Designing a nanobody against a Helicobacter pylori SEL1-like repeat protein

The surface our nanobody covers is mostly helical, with hydrophobic side chains lying among lysines and glutamates. It belongs to a SEL1-like repeat protein from Helicobacter pylori, and the sequence shown may be just one domain.

Target sequence: MNGDRVKQDSKKAVALFEKACKLGYKEVCEMVTYKGLCELGHKEACEIFSLEVLCRLSDLKACAMSYDKKKP

Starting nanobody: QVQLQESGGGLVQAGGSLRLSCAASGTISGILFTGWYRQAPGKEREFVATITSGGTIHYADSVKGRFTISRDNAKNTVYLQMNSLKPEDTAVYYCAVNKLQGGGSSLFTNYWGQGTQVTVSS

Modelled complex:
Amino acid sequence: MNGDRVKQDSKKAVALFEKACKLGYKEVCEMVTYKGLCELGHKEACEIFSLEVLCRLSDLKACAMSYDKKKP
Amino acid sequence: QVQLQESGGGLVQAGGSLRLSCAASGTISGILFTGWYRQAPGKEREFVATITSGGTIHYADSVKGRFTISRDNAKNTVYLQMNSLKPEDTAVYYCAVNKLQGGGSSLFTNYWGQGTQVTVSS
Repeated sequence: MNGDRVKQDSKKAVALFEKACKLGYKEVCEMVTYKGLCELGHKEACEIFSLEVLCRLSDLKACAMSYDKKKP
Repeated sequence: QVQLQESGGGLVQAGGSLRLSCAASGTISGILFTGWYRQAPGKEREFVATITSGGTIHYADSVKGRFTISRDNAKNTVYLQMNSLKPEDTAVYYCAVNKLQGGGSSLFTNYWGQGTQVTVSS
């Protein structure tokens, strides 16, 4: 039940993030860029994007994991 | 709407260097990132390096420390400096950009160059 709700919320959030990026919100565009990188084969970017979506849905563990994966 | 022209490929001995260029023209607003990808015969195309519009850089593990991506915004050109080349780096190298779409159902479009051959002999 919670997994289905999180998946649905994630799909809605991604659509809103993509629209916000088109409107010029730079921080959202940086996050959405990981989706594009993933699509072109940067596999770590796929993980980062998924975690960023969950982080923006208030999953604090996902925020910490995303931060660790972005470190050089 | 975006045209990409790669250049700088060629034949080089192992240990050598090449610099690839990717010049972008056309409607270049809304580019989120530019990247280099490569495809060897019989293999899938693989990620090599990217630079985002915000300047963040990513490399594939196989090229870290040997390849450097950079950008000249005045020339709308992205470069890949390839040092310490190995036979395993032999491939066609493609430049690609990911760009925001202004309309339609798709939010992003990828544009690809024609590719430039890099051959590293042992």

Numbering runs sequentially along each chain and follows no antibody scheme. All structures and binding effects here are model predictions, so experiments could tell a different story.

At the outset, binder F33 in CDR1 lies against target T33, G36, L37 and L40. CDR2 meets target T33, L37 and H42, while framework residues Y37 and F47 reach target L40 and H42. CDR3 covers target E18, C21, K22, V32 and L40. Each candidate is made from the baseline, the best design so far, and compared with it. Changes always refer to the binder.

Candidate 1. T52S + G102R is a poorer predicted binder. In the baseline, T52 in CDR2 rests on target T33, and G102 in CDR3 only grazes target K22. Serine gives up a methyl group, while arginine adds a long, charged side chain. The model cannot place this candidate reliably, so the responsible change is unclear and the starting design stays.

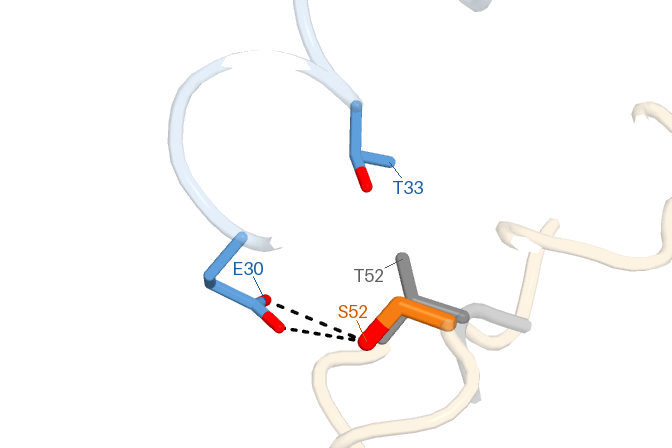
T52S near target E30 and T33, with the old side chain gray, the new one orange and target residues blue. Here and below, any dashes link polar atoms that lie close in one sampled model; the text counts only contacts that most of the models share.

Candidate 2. With H58F + L100Y, predicted affinity falls. H58 in CDR2 lies against target H42, and L100 in CDR3 against target C21 and K22. Phenylalanine lacks histidine's hydrogen-bonding nitrogens, and tyrosine is bulkier and stiffer than leucine. Either could spoil the fit, but no dependable structure emerges to show it.

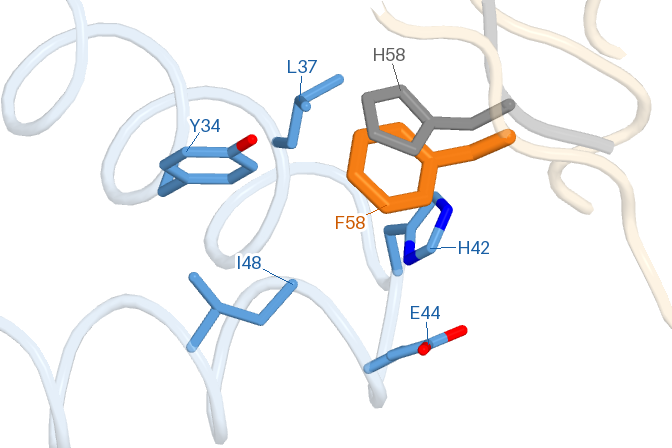
H58F with target Y34, L37, H42, E44 and I48.

Candidate 3. L32N + T50Q ranks far lower. L32 in CDR1 brushes target C29 and T33, and T50 in CDR2 sits on target L37. Both changes put polar amides beside largely nonpolar surface, plausibly a poor match, though the candidate's placement is too uncertain to check.

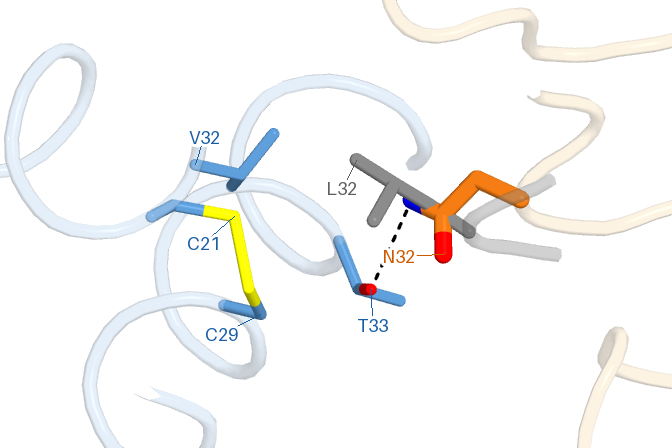
L32N with target C21, C29, V32 and T33.

Candidate 4. For L32P + L107F, computed binding goes down sharply. Proline restricts the CDR1 backbone, and phenylalanine puts a rigid ring where L107 in CDR3 meets target E18 and K22. Loop distortion and crowding are both possible, and the model offers no trustworthy complex to decide between them.

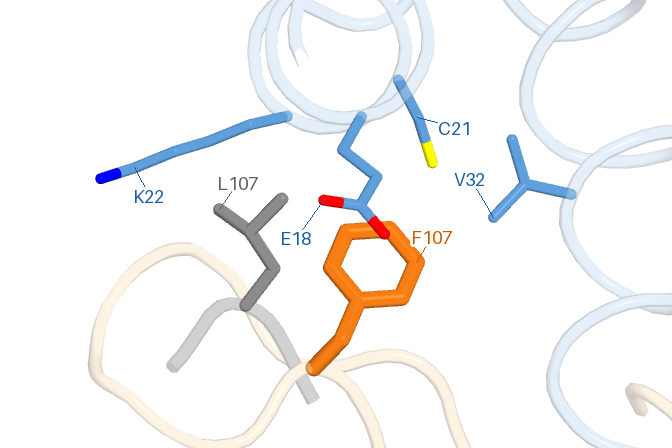
L107F with target E18, C21, K22 and V32.

Candidate 5. G54S + G102R + L107V is a much better predicted binder. Where G102 only skimmed target K22, R102 hydrogen bonds to that residue's backbone. The smaller V107 keeps target E18 but releases K22, and the backbone of binder G104 gains a hydrogen bond to K22. In CDR2, S54 lightly touches target E30, where glycine had no steady contact. Elsewhere, binder L32 settles on target V32, and binder H58 hydrogen bonds to target Y34.

The shorter residue at 107 may let CDR3 close around K22, but no single change can take the credit. G102R also appeared in candidate 1, so it does not guarantee a gain. All three changes enter the baseline.

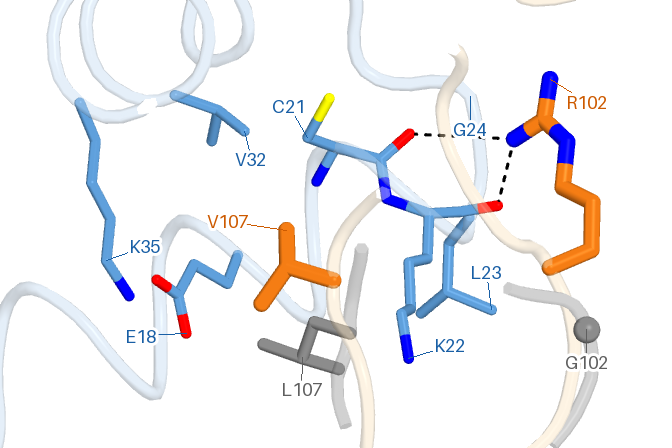
L107V and G102R with target residues including E18, K22, V32 and K35.

Candidate 6. F33Y + T56S is expected to be a much weaker binder. F33 covers target T33, G36, L37 and L40, whereas T56 in CDR2 hardly reaches target Y34. Burying tyrosine's hydroxyl in that hydrophobic patch could be costly, but this remains an inference, since two residues change and the binding geometry is unresolved.

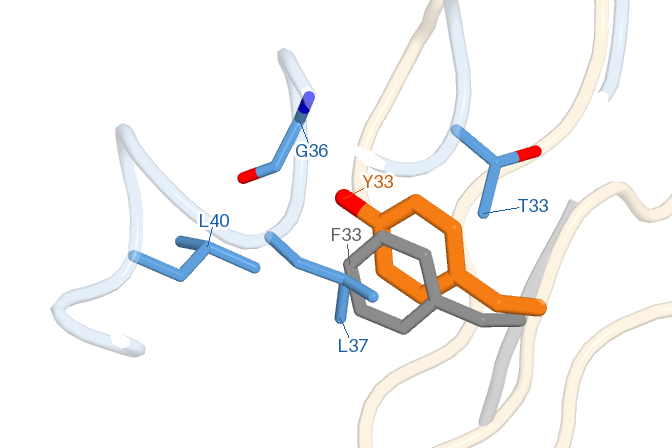
F33Y with target T33, G36, L37 and L40.

Candidate 7. Predicted affinity falls steeply with L100V + S106W. Valine may be too short to reach target C21 and K22 as L100 does. Tryptophan adds great bulk at a CDR3 position whose backbone hydrogen bonds to target K22. The model finds no convincing placement.

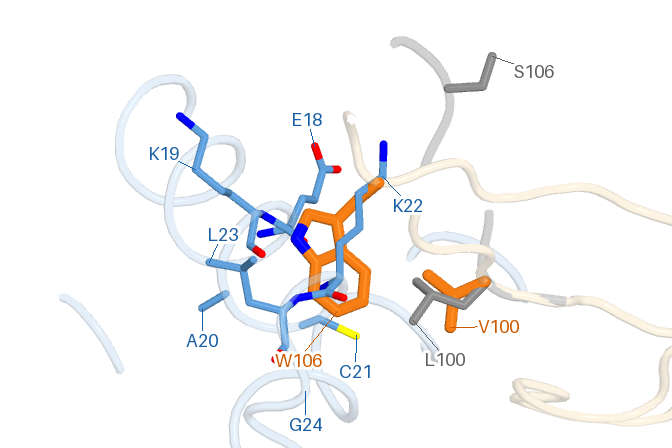
S106W and L100V, laid onto the earlier design's pose, beside target E18 through G24.

Candidate 8. S54G + S105Q + S106R ranks far below the baseline. S54 and S105 make only glancing contacts, with target E30 and K22 respectively, while S106 supplies its backbone hydrogen bond to K22. Longer side chains may crowd CDR3, and arginine brings positive charge near a lysine. Without a reliable structure, these remain guesses.

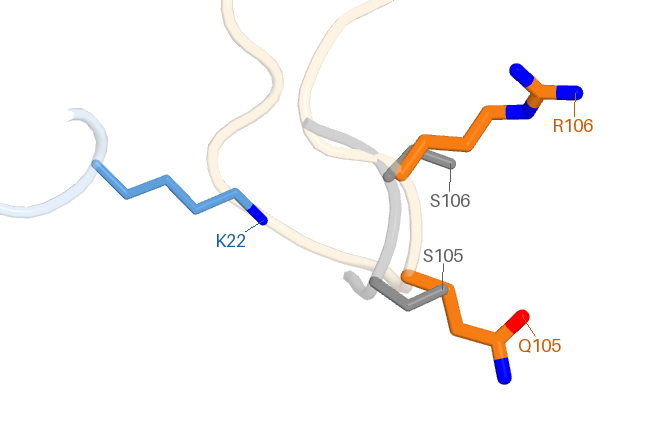
S106R and S105Q beside target K22.

Candidate 9. Computed binding goes down with L100Y + F108N. F108 in CDR3 spreads across target V32, K35, G36 and E39, but asparagine merely brushes V32 and G36. Y100 keeps target C21 and loses K22, and binder S106 also loses its hydrogen bond to K22. Reduced packing and a looser hold on the lysine probably both contribute.

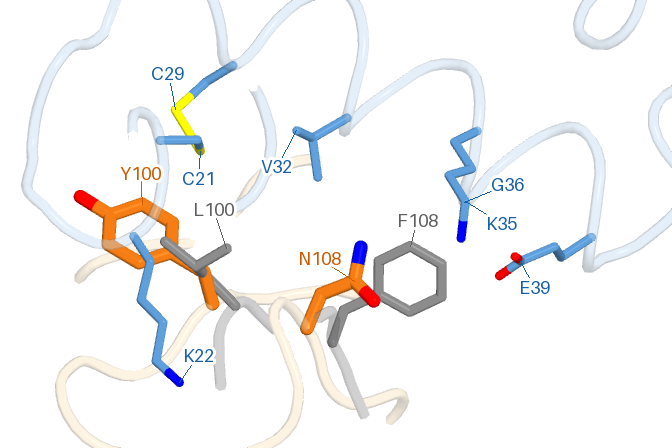
F108N and L100Y with target residues including C21, K22, V32, K35, G36 and E39.

Candidate 10. G104S + V107I is a far poorer predicted binder. S104 preserves the backbone hydrogen bond to target K22, and I107 reaches target K22 and V32 as well as E18. Yet binder L32 loses target V32, and binder H58 loses its hydrogen bond to target Y34. Extra bulk in CDR3 may shift the whole nanobody, so a local gain in contact can cost more elsewhere.

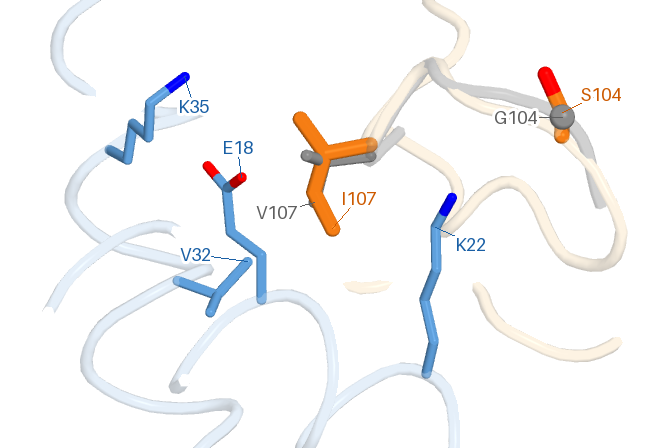
V107I and G104S with target E18, K22, V32 and K35.

Candidate 11. With L32R + G103A + V107I, the design ranks much lower. Arginine puts a charge where L32 rests on target V32 and T33. Alanine stiffens CDR3 where G103 skims target K22, and isoleucine again enlarges the residue facing target E18. No credible complex is predicted, and the three effects cannot be separated.

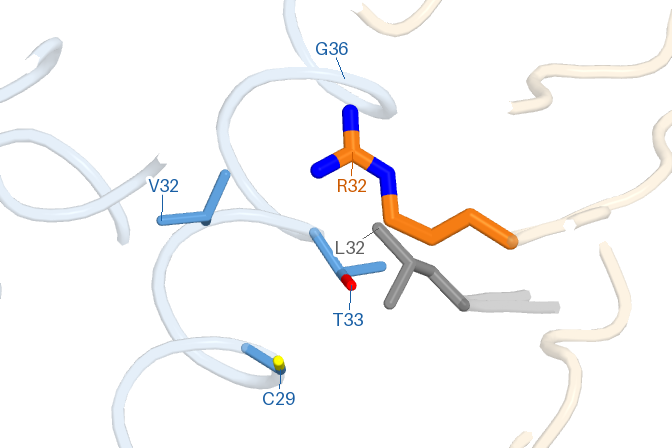
L32R with target C29, V32, T33 and G36.

Candidate 12. Predicted affinity falls a long way for L32G + N110S. G32 loses target V32 and scarcely meets T33, while S110 in CDR3 keeps only a trace of asparagine's contact with target L40. Binder V107 gains target C21 and binder F108 gains target T33. However, binder T52, L100 and F108 lose target T33, C21 and K35 respectively. Trimming these side chains seems to remove support for the wider interface.

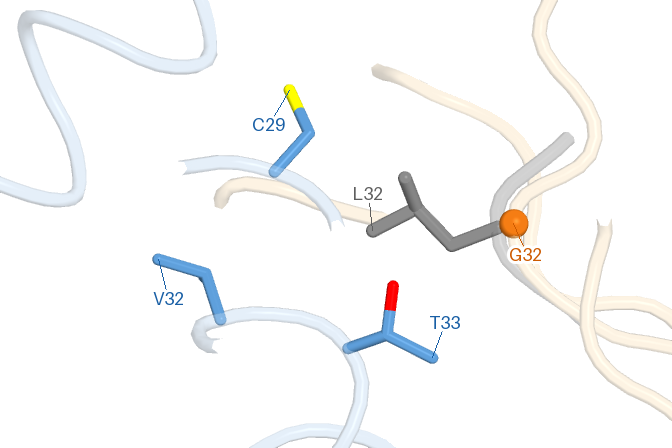
L32G with target C29, V32 and T33.

Candidate 13. S106N + N110D is expected to bind far more weakly. Asparagine enlarges position 106, whose backbone bonds to target K22. Aspartate resembles N110 in shape but brings a negative charge against target L40, which may be unfavorable. The model leaves the arrangement uncertain.

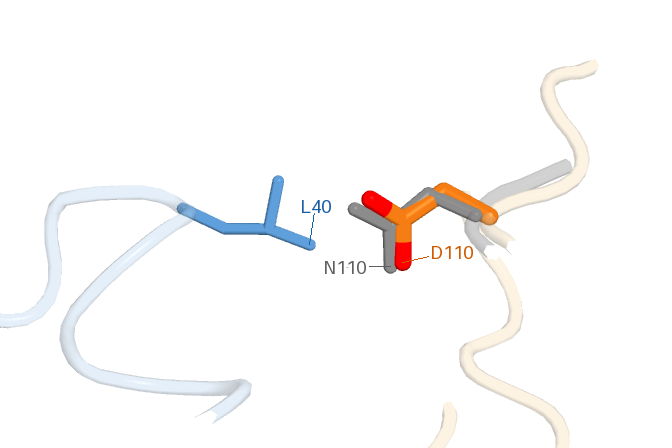
N110D beside target L40.

Candidate 14. G30N + T34S ranks higher. Neither CDR1 position touches the target steadily, before or after, so the contacts do not explain the gain. An indirect effect on the loop carrying binder L32 and F33 is conceivable. Both changes are carried into the baseline.

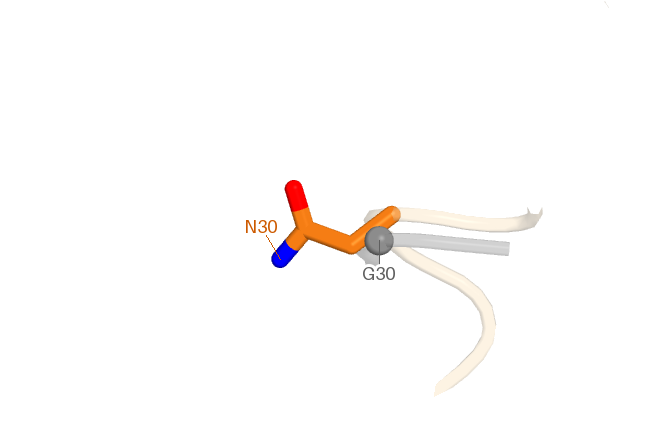
G30N, with no target residue near enough to draw.

Candidate 15. L32T + T50I sends computed binding sharply down. Threonine is shorter and more polar than the leucine lying on target V32 and T33. Isoleucine could suit target L37 chemically, but may need more room than T50 occupies. There is no dependable pose to test either idea.

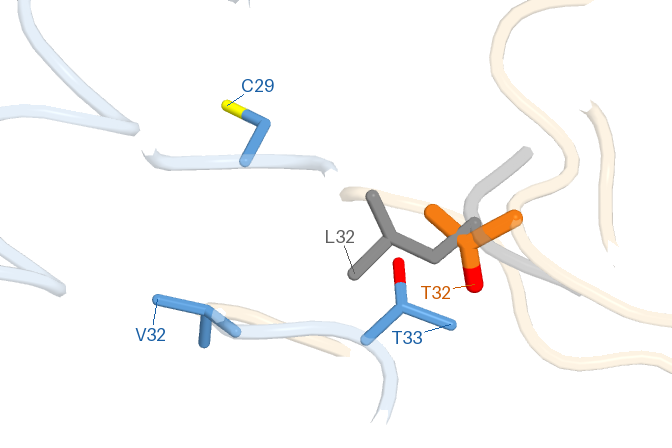
L32T with target C29, V32 and T33.

Candidate 16. R102Y + G104W is a much poorer predicted binder. Both baseline residues hydrogen bond to target K22. Tyrosine removes arginine's guanidinium group, and tryptophan replaces a flexible glycine with a large ring system. The loop may no longer fit around the lysine, although the model cannot position it with confidence.

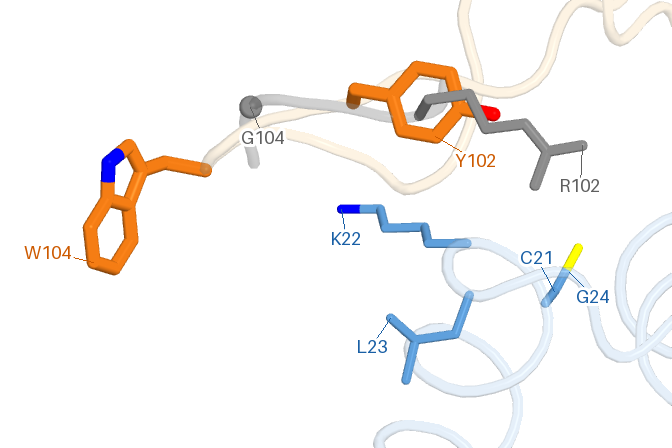
R102Y and G104W with target C21, K22, L23 and G24.

Candidate 17. For N30G + S34T + V107L, predicted affinity falls heavily. Positions 30 and 34 still make no steady contact, and L107 meets target E18 as valine did. Binder Q101 gains a backbone hydrogen bond to target K22, but binder G104 loses its own. As in candidate 10, binder L32 loses target V32 and binder H58 loses its bond to target Y34.

This sequence differs from candidate 5 only at 107, and it trails the baseline by more than candidate 5 does. That supports valine here, perhaps because its small size lets the other loops seat.

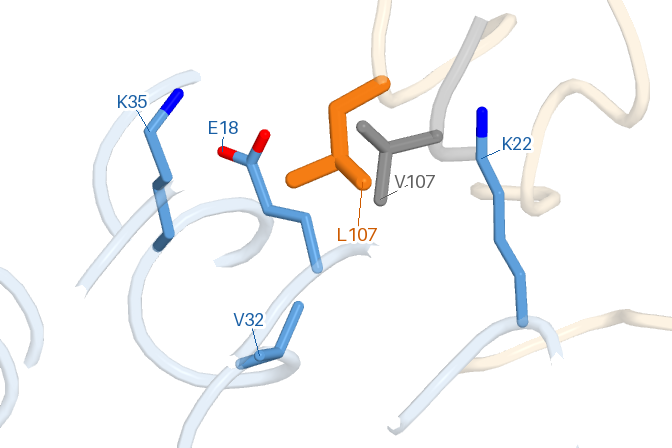
V107L with target E18, K22, V32 and K35.

The best design overall is candidate 14, which carries G30N + T34S + G54S + G102R + L107V. It ranks far above the start, and its interface is predicted with confidence.

Final nanobody: QVQLQESGGGLVQAGGSLRLSCAASGTISNILFSGWYRQAPGKEREFVATITSSGTIHYADSVKGRFTISRDNAKNTVYLQMNSLKPEDTAVYYCAVNKLQRGGSSVFTNYWGQGTQVTVSS

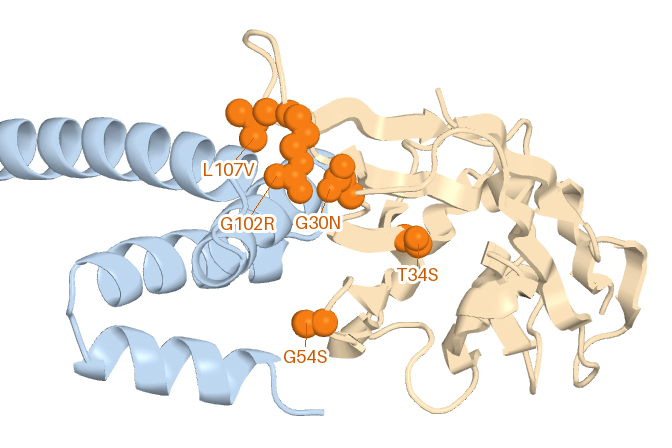
The final complex, with the target pale blue, the binder pale orange and side chains that differ from the start as orange spheres.

What does this target want? The predictions favor hydrophobic cover for its helical face: leucine at binder 32 on target V32 and T33, phenylalanine at 33 on target T33, G36, L37 and L40, and phenylalanine at 108 across target V32, K35, G36 and E39. Binder T50 and T52 add compact contacts with target L37 and T33. Binder Y37, N110 and W112 surround target L40, while binder F47 and H58 meet target H42, with H58 also hydrogen bonding to target Y34.

Around target K22, they favor a compact CDR3, with leucine at 100 for packing, arginine at 102 bonding to the target backbone, small residues at 104 and 106 bonding through their own backbones, and valine at 107 against target E18.

They disfavor added bulk at binder 104, 106 and 107, polar or shortened replacements for L32 and F108, a hydroxyl on F33, and a smaller or charged residue at 110. Nearly all of these were tried alongside other changes, so each preference is provisional.